Binding a helical protein surface with small helices means solving two chemical problems at once. The target here is a bacterial DNA-binding transcriptional regulator of the ArsR family, and the site is built entirely from helix residues. Some are polar or charged: N24, R34, K59, S60, S63, H64, R70 and T71. Between them lie greasier spots made by F25, M28, A67, L68 and A72. A binder must cover the greasy spots with side chains that shed water easily, and must also offer partners to the polar groups it buries. The binder is a 64-residue minibinder that meets this site mainly with two helices. Everything said here about structure and binding comes from computation, and none of it has been measured.

Target sequence: MKEPIKLNVEDLDAFSVEIELMSNFFKMLADPTRLRILLFLGDEEICVNDIASGINMTKSAVSHQLALLRTARLIKNRKVGKEVYYSLADEHVKVLIEAAFEHVNEK

Starting binder sequence: SPLMELEELADEYGEVMLAKGATYDEIEKVKDIYWAQFDAATNDAEKDKVNDDFEALIQEAKNQ

This is the structural model for those sequences.
Amino acid sequence: MKEPIKLNVEDLDAFSVEIELMSNFFKMLADPTRLRILLFLGDEEICVNDIASGINMTKSAVSHQLALLRTARLIKNRKVGKEVYYSLADEHVKVLIEAAFEHVNEK
Amino acid sequence: SPLMELEELADEYGEVMLAKGATYDEIEKVKDIYWAQFDAATNDAEKDKVNDDFEALIQEAKNQ
Repeated sequence: MKEPIKLNVEDLDAFSVEIELMSNFFKMLADPTRLRILLFLGDEEICVNDIASGINMTKSAVSHQLALLRTARLIKNRKVGKEVYYSLADEHVKVLIEAAFEHVNEK
Repeated sequence: SPLMELEELADEYGEVMLAKGATYDEIEKVKDIYWAQFDAATNDAEKDKVNDDFEALIQEAKNQ
């Protein structure tokens, strides 16, 4: 595993693959509906029905967005019996979303 | 349920295609198509047909 990157990078060509992956990752976040889901999840594990109720969307529409977020590894799921619960994929995703939210509220 | 099956198929498709080097955008376009067909379906038989078609696509991708 590579060490965390420090800004003021001198050899950007060495990170061309990572830069492209980062670009695609941010493209997945550039959607208000997906951001609403991520903010709603927070630190919780929540099933599709409760996400749908919480953000006022149909179950099918939420299910669709969750499938896209899952592919991008922005969320994860866990099955408990017949129920599926969704949460933010890891602490990095949480920190990123929180930082972005704080940034847009700065004056 | 047919929606849960669609969710499982979409996850499998995503995993298969990521392993083959597909981008998130390419995978998203396919998922968009199958959700649009699923939402247009008016009964469970039509929804099952959509899921059957998606499963066939996944099997074809695995056989490449």

In the modelled starting complex, the binder's first helix lays L3 and E7 near target residues K59, S60 and S63. Its second helix runs Y24, I27, E28, K31, D32, W35 and D39 across the rest of the site. The starting design is the first running best, and each trial changes one or two binder residues of the running best.

Trial 1 makes the mutation Y to H at position 24, at the start of the second helix. Y24 packs against the target's N24, M28, T71 and A72. The change is predicted to impair binding, so the starting design remains the running best. The model no longer places H24 reliably, so it shows no new contacts to read. A likely reason is that histidine is smaller and more polar than tyrosine, and covers a partly greasy patch less well.

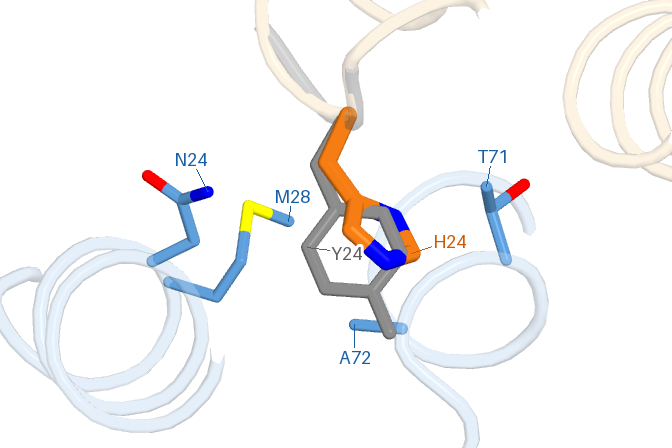
Y to H at position 24, with the old side chain in gray, the new one in orange and target residues N24, M28, T71 and A72 in blue; the variant is laid onto the earlier pose. Only one of the repeated predictions is pictured each time, with dashes for its possible hydrogen bonds; the text counts only contacts that most of the models share.

Trial 2 makes the mutation E to W at position 7, in the first helix. E7 hydrogen-bonds to the target's S63 and packs against it. The variant comes out behind in the prediction, and the running best is unchanged. W7 has no dependable position in the model. Tryptophan is much bulkier than glutamate and carries no charge, so it probably cannot fill the same role beside a small serine.

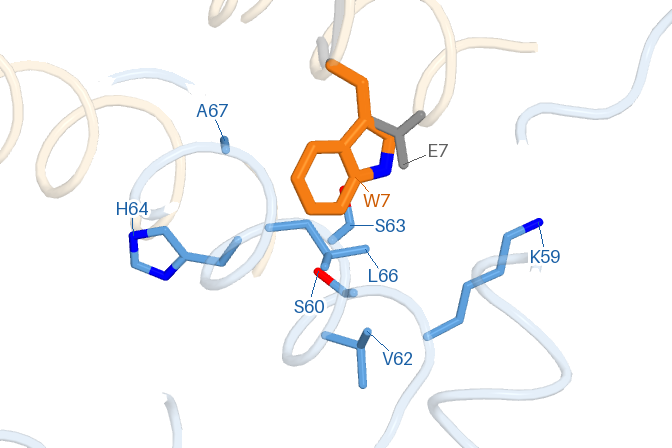
E to W at position 7, laid onto the earlier pose, near target residues K59, S60, S63, H64 and A67.

Trial 3 pairs two first-helix mutations, L to H at position 3 and E to K at position 7. L3 packs on the target's K59, S60 and S63, while E7 holds its hydrogen bond to S63. Together they are predicted to destabilize the complex, and the starting design stays in place. Neither new side chain settles at the interface. The pair swaps a greasy group for a polar one and an acid for a base, which may suit a region containing K59 poorly, though the two effects cannot be separated.

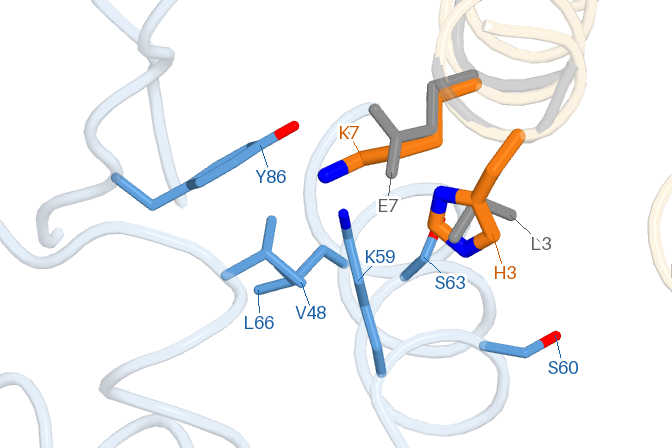
L to H at position 3 and E to K at position 7, laid onto the earlier pose, near target residues K59, S60 and S63.

Trial 4 returns to the same two positions with L to A at position 3 and E to D at position 7. The contacts at stake are again L3 against K59, S60 and S63, and E7 with S63. Predicted affinity decreases, and the running best holds. The model gives no trustworthy placement for A3 or D7. Both replacements are shorter than the originals, so lost reach is a plausible cause, even with the acid kept at position 7.

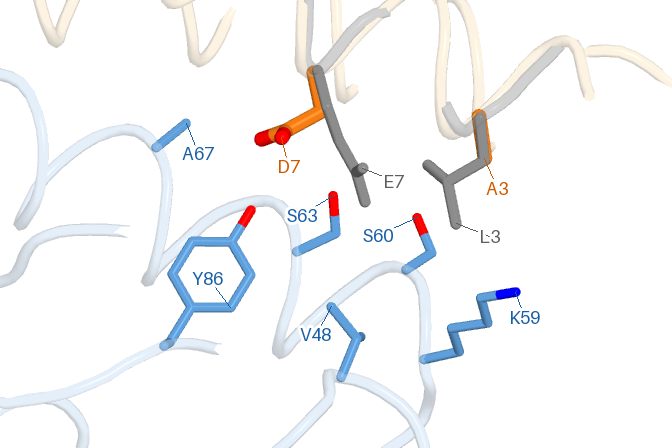
L to A at position 3 and E to D at position 7, laid onto the earlier pose, near target residues K59, S60, S63 and A67.

Trial 5 combines E to M at position 7 with W to F at position 35, in the second helix. E7 bonds to S63; W35 hydrogen-bonds to the backbone of S60 and packs on S63, H64 and A67. The double mutant is predicted to impair binding, leaving the starting design as the running best. Neither M7 nor F35 is placed with any certainty. Neither side chain can form the hydrogen bond its predecessor made, which probably matters, but the share of each is unknown.

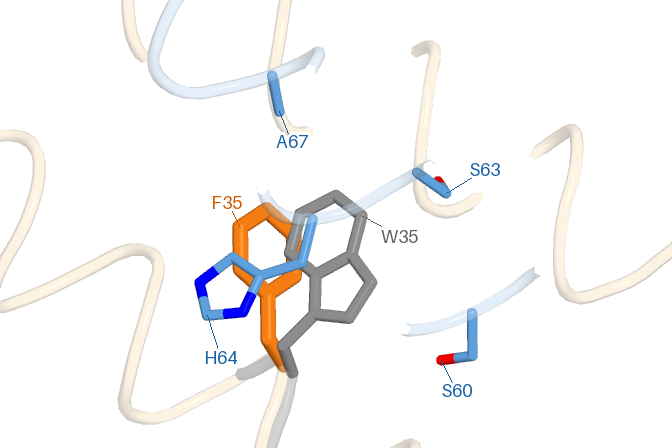
W to F at position 35, laid onto the earlier pose, near target residues S60, S63, H64 and A67.

Trial 6 makes the mutation D to A at position 39, toward the end of the second helix's contact with the target. D39 makes one contact, a hydrogen bond to the target's S60. The variant is predicted to destabilize the complex and is not carried forward. A39 finds no reliable place in the model. Alanine's side chain cannot hydrogen-bond, so S60 likely loses a partner.

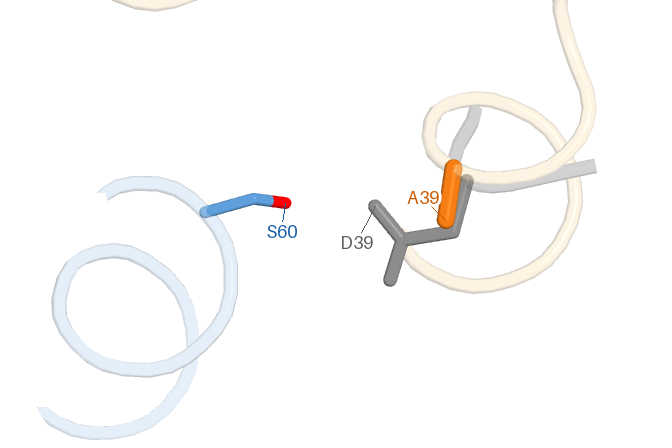
D to A at position 39, near target residue S60.

Trial 7 makes the mutation E to R at position 7, where E7 hydrogen-bonds to S63 and packs on it. The prediction puts this variant behind the running best, which is still the starting design. R7 is not positioned with confidence. Arginine can hydrogen-bond, so the likelier trouble is its greater length and its positive charge in place of a negative one.

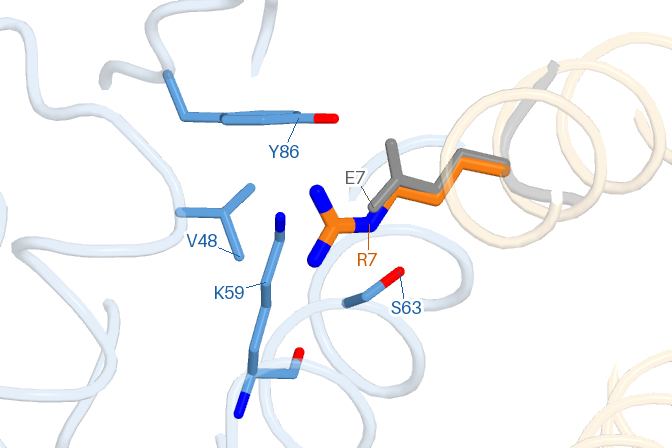
E to R at position 7, laid onto the earlier pose, near target residues K59 and S63.

Trial 8 changes two second-helix residues, with Y to E at position 24 and E to D at position 28. Y24 packs on N24, M28, T71 and A72; E28 forms a salt bridge with the target's R34 and packs on L68. Predicted affinity decreases, and the running best stays as it is. The model does not fix either new side chain. A charge at position 24 probably sits badly against M28 and A72, although the shorter acid at position 28 may also contribute.

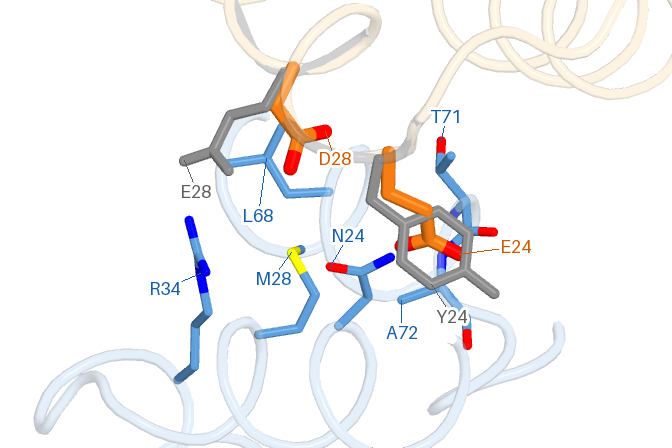
Y to E at position 24 and E to D at position 28, laid onto the earlier pose, near target residues N24, M28, R34, L68, T71 and A72.

Trial 9 makes the mutation D to N at position 32, in the middle of the second helix. D32 hydrogen-bonds to the target's H64 and packs against it. The variant is predicted to improve binding and becomes the new running best. N32 keeps both contacts with H64, so the contacts themselves do not explain the gain. They show only that a neutral side chain of similar size can do this job.

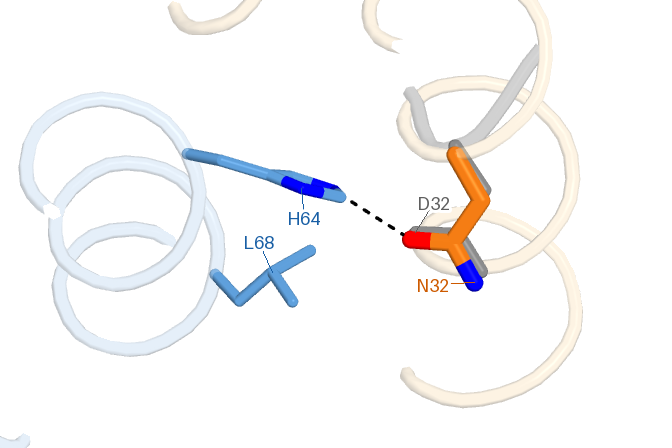
D to N at position 32, near target residues H64 and L68.

Trial 10, built on the N32 design, joins E to K at position 28 with K to F at position 31. E28 has its salt bridge with R34 and its packing on L68. K31 hydrogen-bonds to T71 and to the backbone of A67, and also packs on L68. The double mutant comes out far ahead in the prediction and is the new running best. K28 still packs on L68 but now lies near the like charge of R34, while F31 packs on A67 and L68. The greasy match at position 31 is the more natural explanation, yet no trial separates the two mutations.

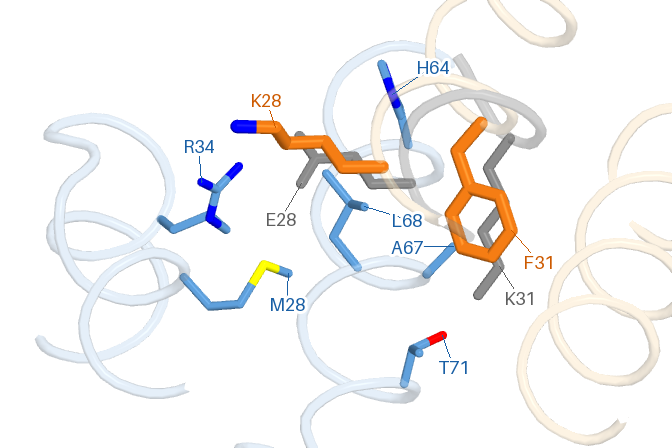
E to K at position 28 and K to F at position 31, near target residues M28, R34, H64, A67, L68 and T71.

Trial 11 makes the mutation Y to F at position 24 in this new background. Y24 still packs on N24, M28, T71 and A72. Predicted affinity hardly moves, and the running best is kept. F24 packs on M28, L68 and A72, giving up N24 and T71. The tyrosine hydroxyl therefore seems to add little here.

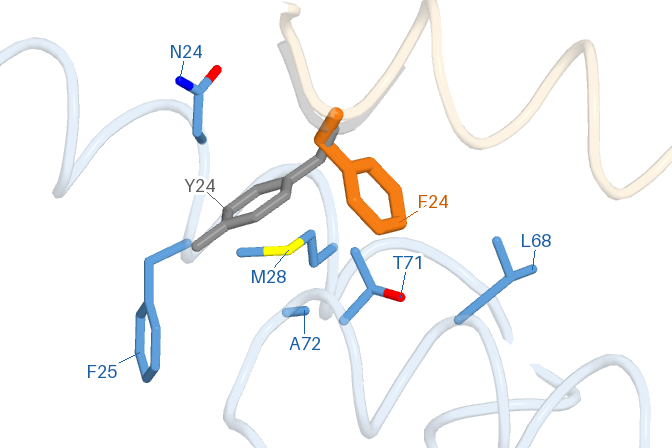
Y to F at position 24, near target residues N24, F25, M28, L68, T71 and A72.

Trial 12 pairs E to K at position 7 with G to D at position 14, both in the first helix. E7 bonds to and packs on S63, whereas G14 makes only marginal contact with T71. The pair is predicted to destabilize the complex strongly, and it is set aside. Neither K7 nor D14 is placed dependably. Reversing the charge at position 7 is a plausible factor, but D14 was never tested alone.

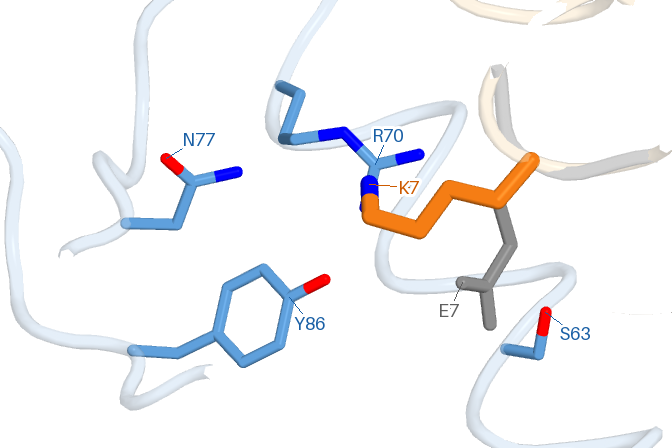
E to K at position 7, laid onto the earlier pose, near target residues S63 and R70.

Trial 13 makes the mutation I to A at position 27, in the second helix. I27 packs on the target's T71. The variant falls far behind in the prediction, so the running best does not change. A27 has no well-defined placement. Alanine is much smaller than isoleucine, and the lost greasy bulk is the likely cause.

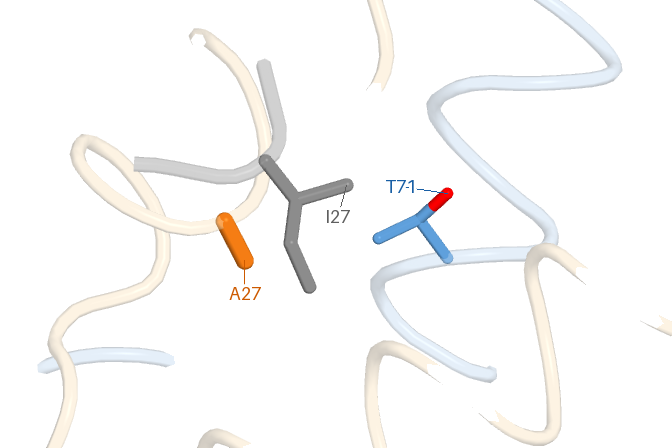
I to A at position 27, near target residue T71.

Trial 14 combines T to S at position 23, in the loop before the second helix, with Y to L at position 24. T23 only grazes the target's N24, while Y24 packs on N24, M28, T71 and A72. The prediction shows essentially no difference in binding, and the running best is retained. S23 makes no lasting contact, and L24 keeps M28, T71 and A72. Leucine is greasy though not aromatic, which may be enough at this position.

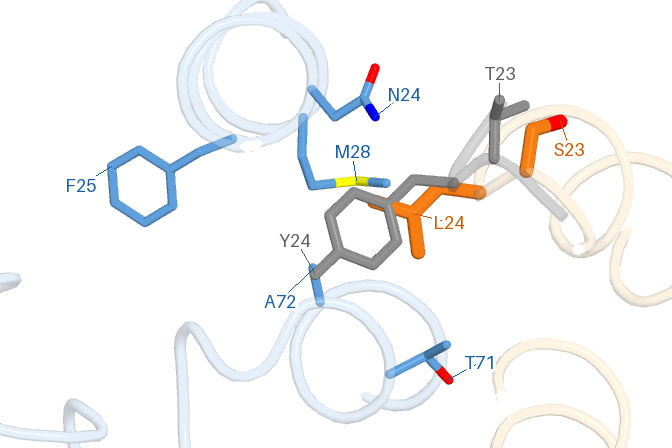
T to S at position 23 and Y to L at position 24, near target residues N24, F25, M28, T71 and A72.

Trial 15 changes neighbors in the second helix, F to T at position 31 and N to L at position 32. F31 packs on A67 and L68; N32 hydrogen-bonds to H64 and packs on it. Together they are predicted to impair binding severely, and the running best stands. T31 now hydrogen-bonds to H64 but loses A67 and L68, while L32 only packs on H64. The polar and greasy roles have in effect been exchanged, and the swap probably leaves A67 and L68 poorly covered.

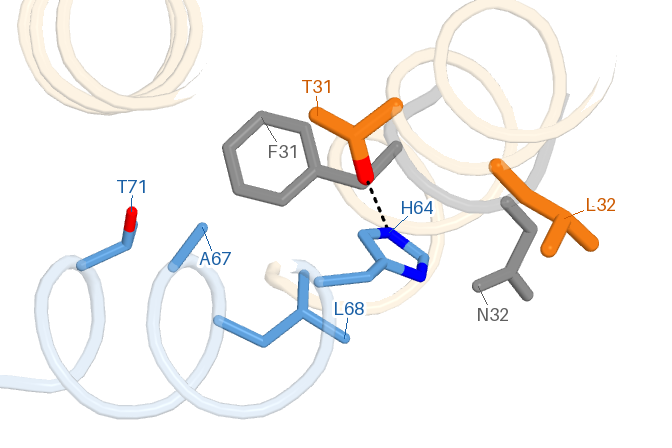
F to T at position 31 and N to L at position 32, near target residues H64, A67, L68 and T71.

Trial 16 joins L to V at position 3 with F to L at position 31. In the running best, L3 packs on K59 and S63, and F31 on A67 and L68. Predicted affinity decreases sharply, and neither mutation is kept. V3 has only a faint contact with S63, whereas L31 still packs on A67 and L68; the binder's E8 also gains a salt bridge with the target's K79. The smaller valine's lost contact is one likely cause, but leucine's different shape at position 31 may matter too.

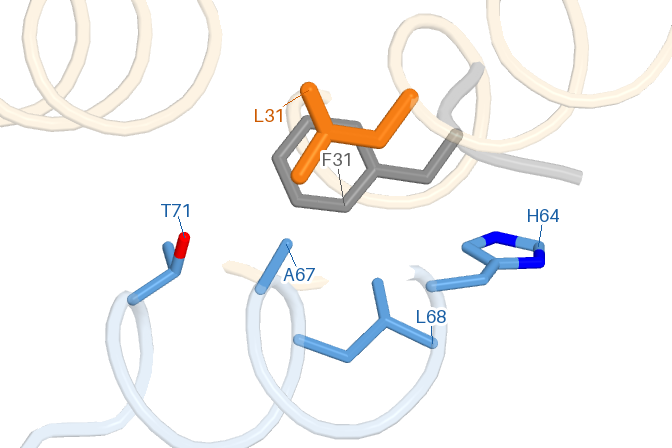
F to L at position 31, near target residues H64, A67, L68 and T71.

Trial 17 pairs P to K at position 2, near the start of the first helix, with N to D at position 32. P2 has no steady contact with the target, and N32 hydrogen-bonds to H64 and packs on it. The double mutant is predicted to improve binding and replaces the running best. K2 also lacks a steady contact, and D32 makes the same contacts as N32. W35 gains a hydrogen bond to S63, which may help, but the contacts do not show which mutation deserves the credit.

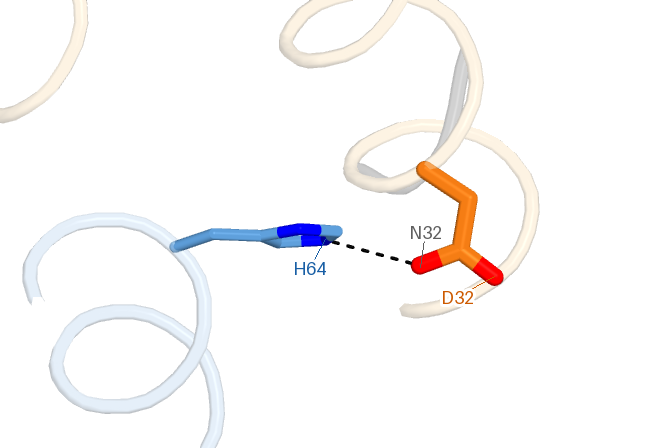
N to D at position 32, near target residue H64.

The design from trial 17 is the overall best, and it is predicted to bind far more strongly than the starting design. It differs from the start by K2, K28 and F31, with position 32 back to its original aspartate.

Final binder sequence: SKLMELEELADEYGEVMLAKGATYDEIKKVFDIYWAQFDAATNDAEKDKVNDDFEALIQEAKNQ

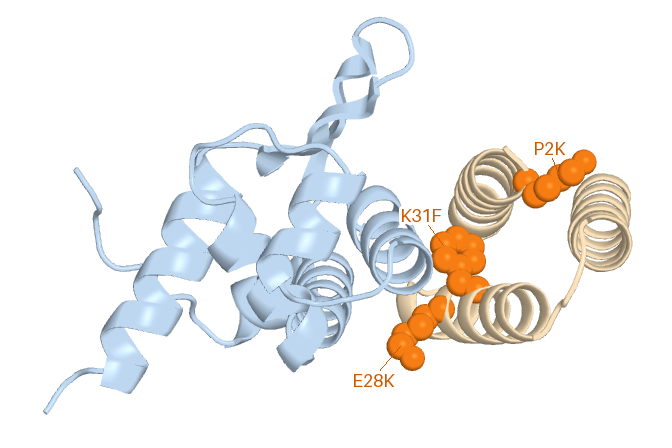
The whole final complex, with the target in pale blue, the binder in pale orange and the side chains that differ from the start as orange spheres.

What this target wants from a binder, as far as the predictions go, is greasy cover and polar partners, each in its own place. At position 24, facing M28 and A72, they favor a sizeable greasy side chain: Y, F and L come out about level, the last alongside a change at position 23. Histidine there is predicted to be worse, as is glutamate, though glutamate was tried only with a second mutation. Position 27 wants the bulk of isoleucine against T71, and alanine is a costly replacement in the prediction. At position 31, phenylalanine over A67 and L68 belongs to the best designs. Threonine and leucine both appear in much weaker ones, but always with another mutation, so the preference is likely and not isolated.

The polar partners matter as well. Position 7 favors glutamate beside S63: W and R are each predicted to be worse alone, and K, D and M do no better in combination. Position 39 favors aspartate, which can hydrogen-bond to S60. Position 32 needs a side chain that can hydrogen-bond to H64. Both D and N do so, and the choice between them remains open, since each came out ahead in a different background and aspartate's later gain came together with K2. Tryptophan at position 35 bridges both needs, packing on H64 and A67 while hydrogen-bonding to S60, but its only replacement was tested alongside another mutation.

Some questions stay open. Leucine at position 3 looks better than H, A or V near K59 and S63, yet none of these was tried alone. Lysine at position 28 sits in the best design despite the nearby positive R34, and its own contribution is unknown, as is that of K2. The predictions advise against putting polar or charged groups over M28 and A72, trimming the greasy side chain at position 27, or removing the acids that face S60 and S63.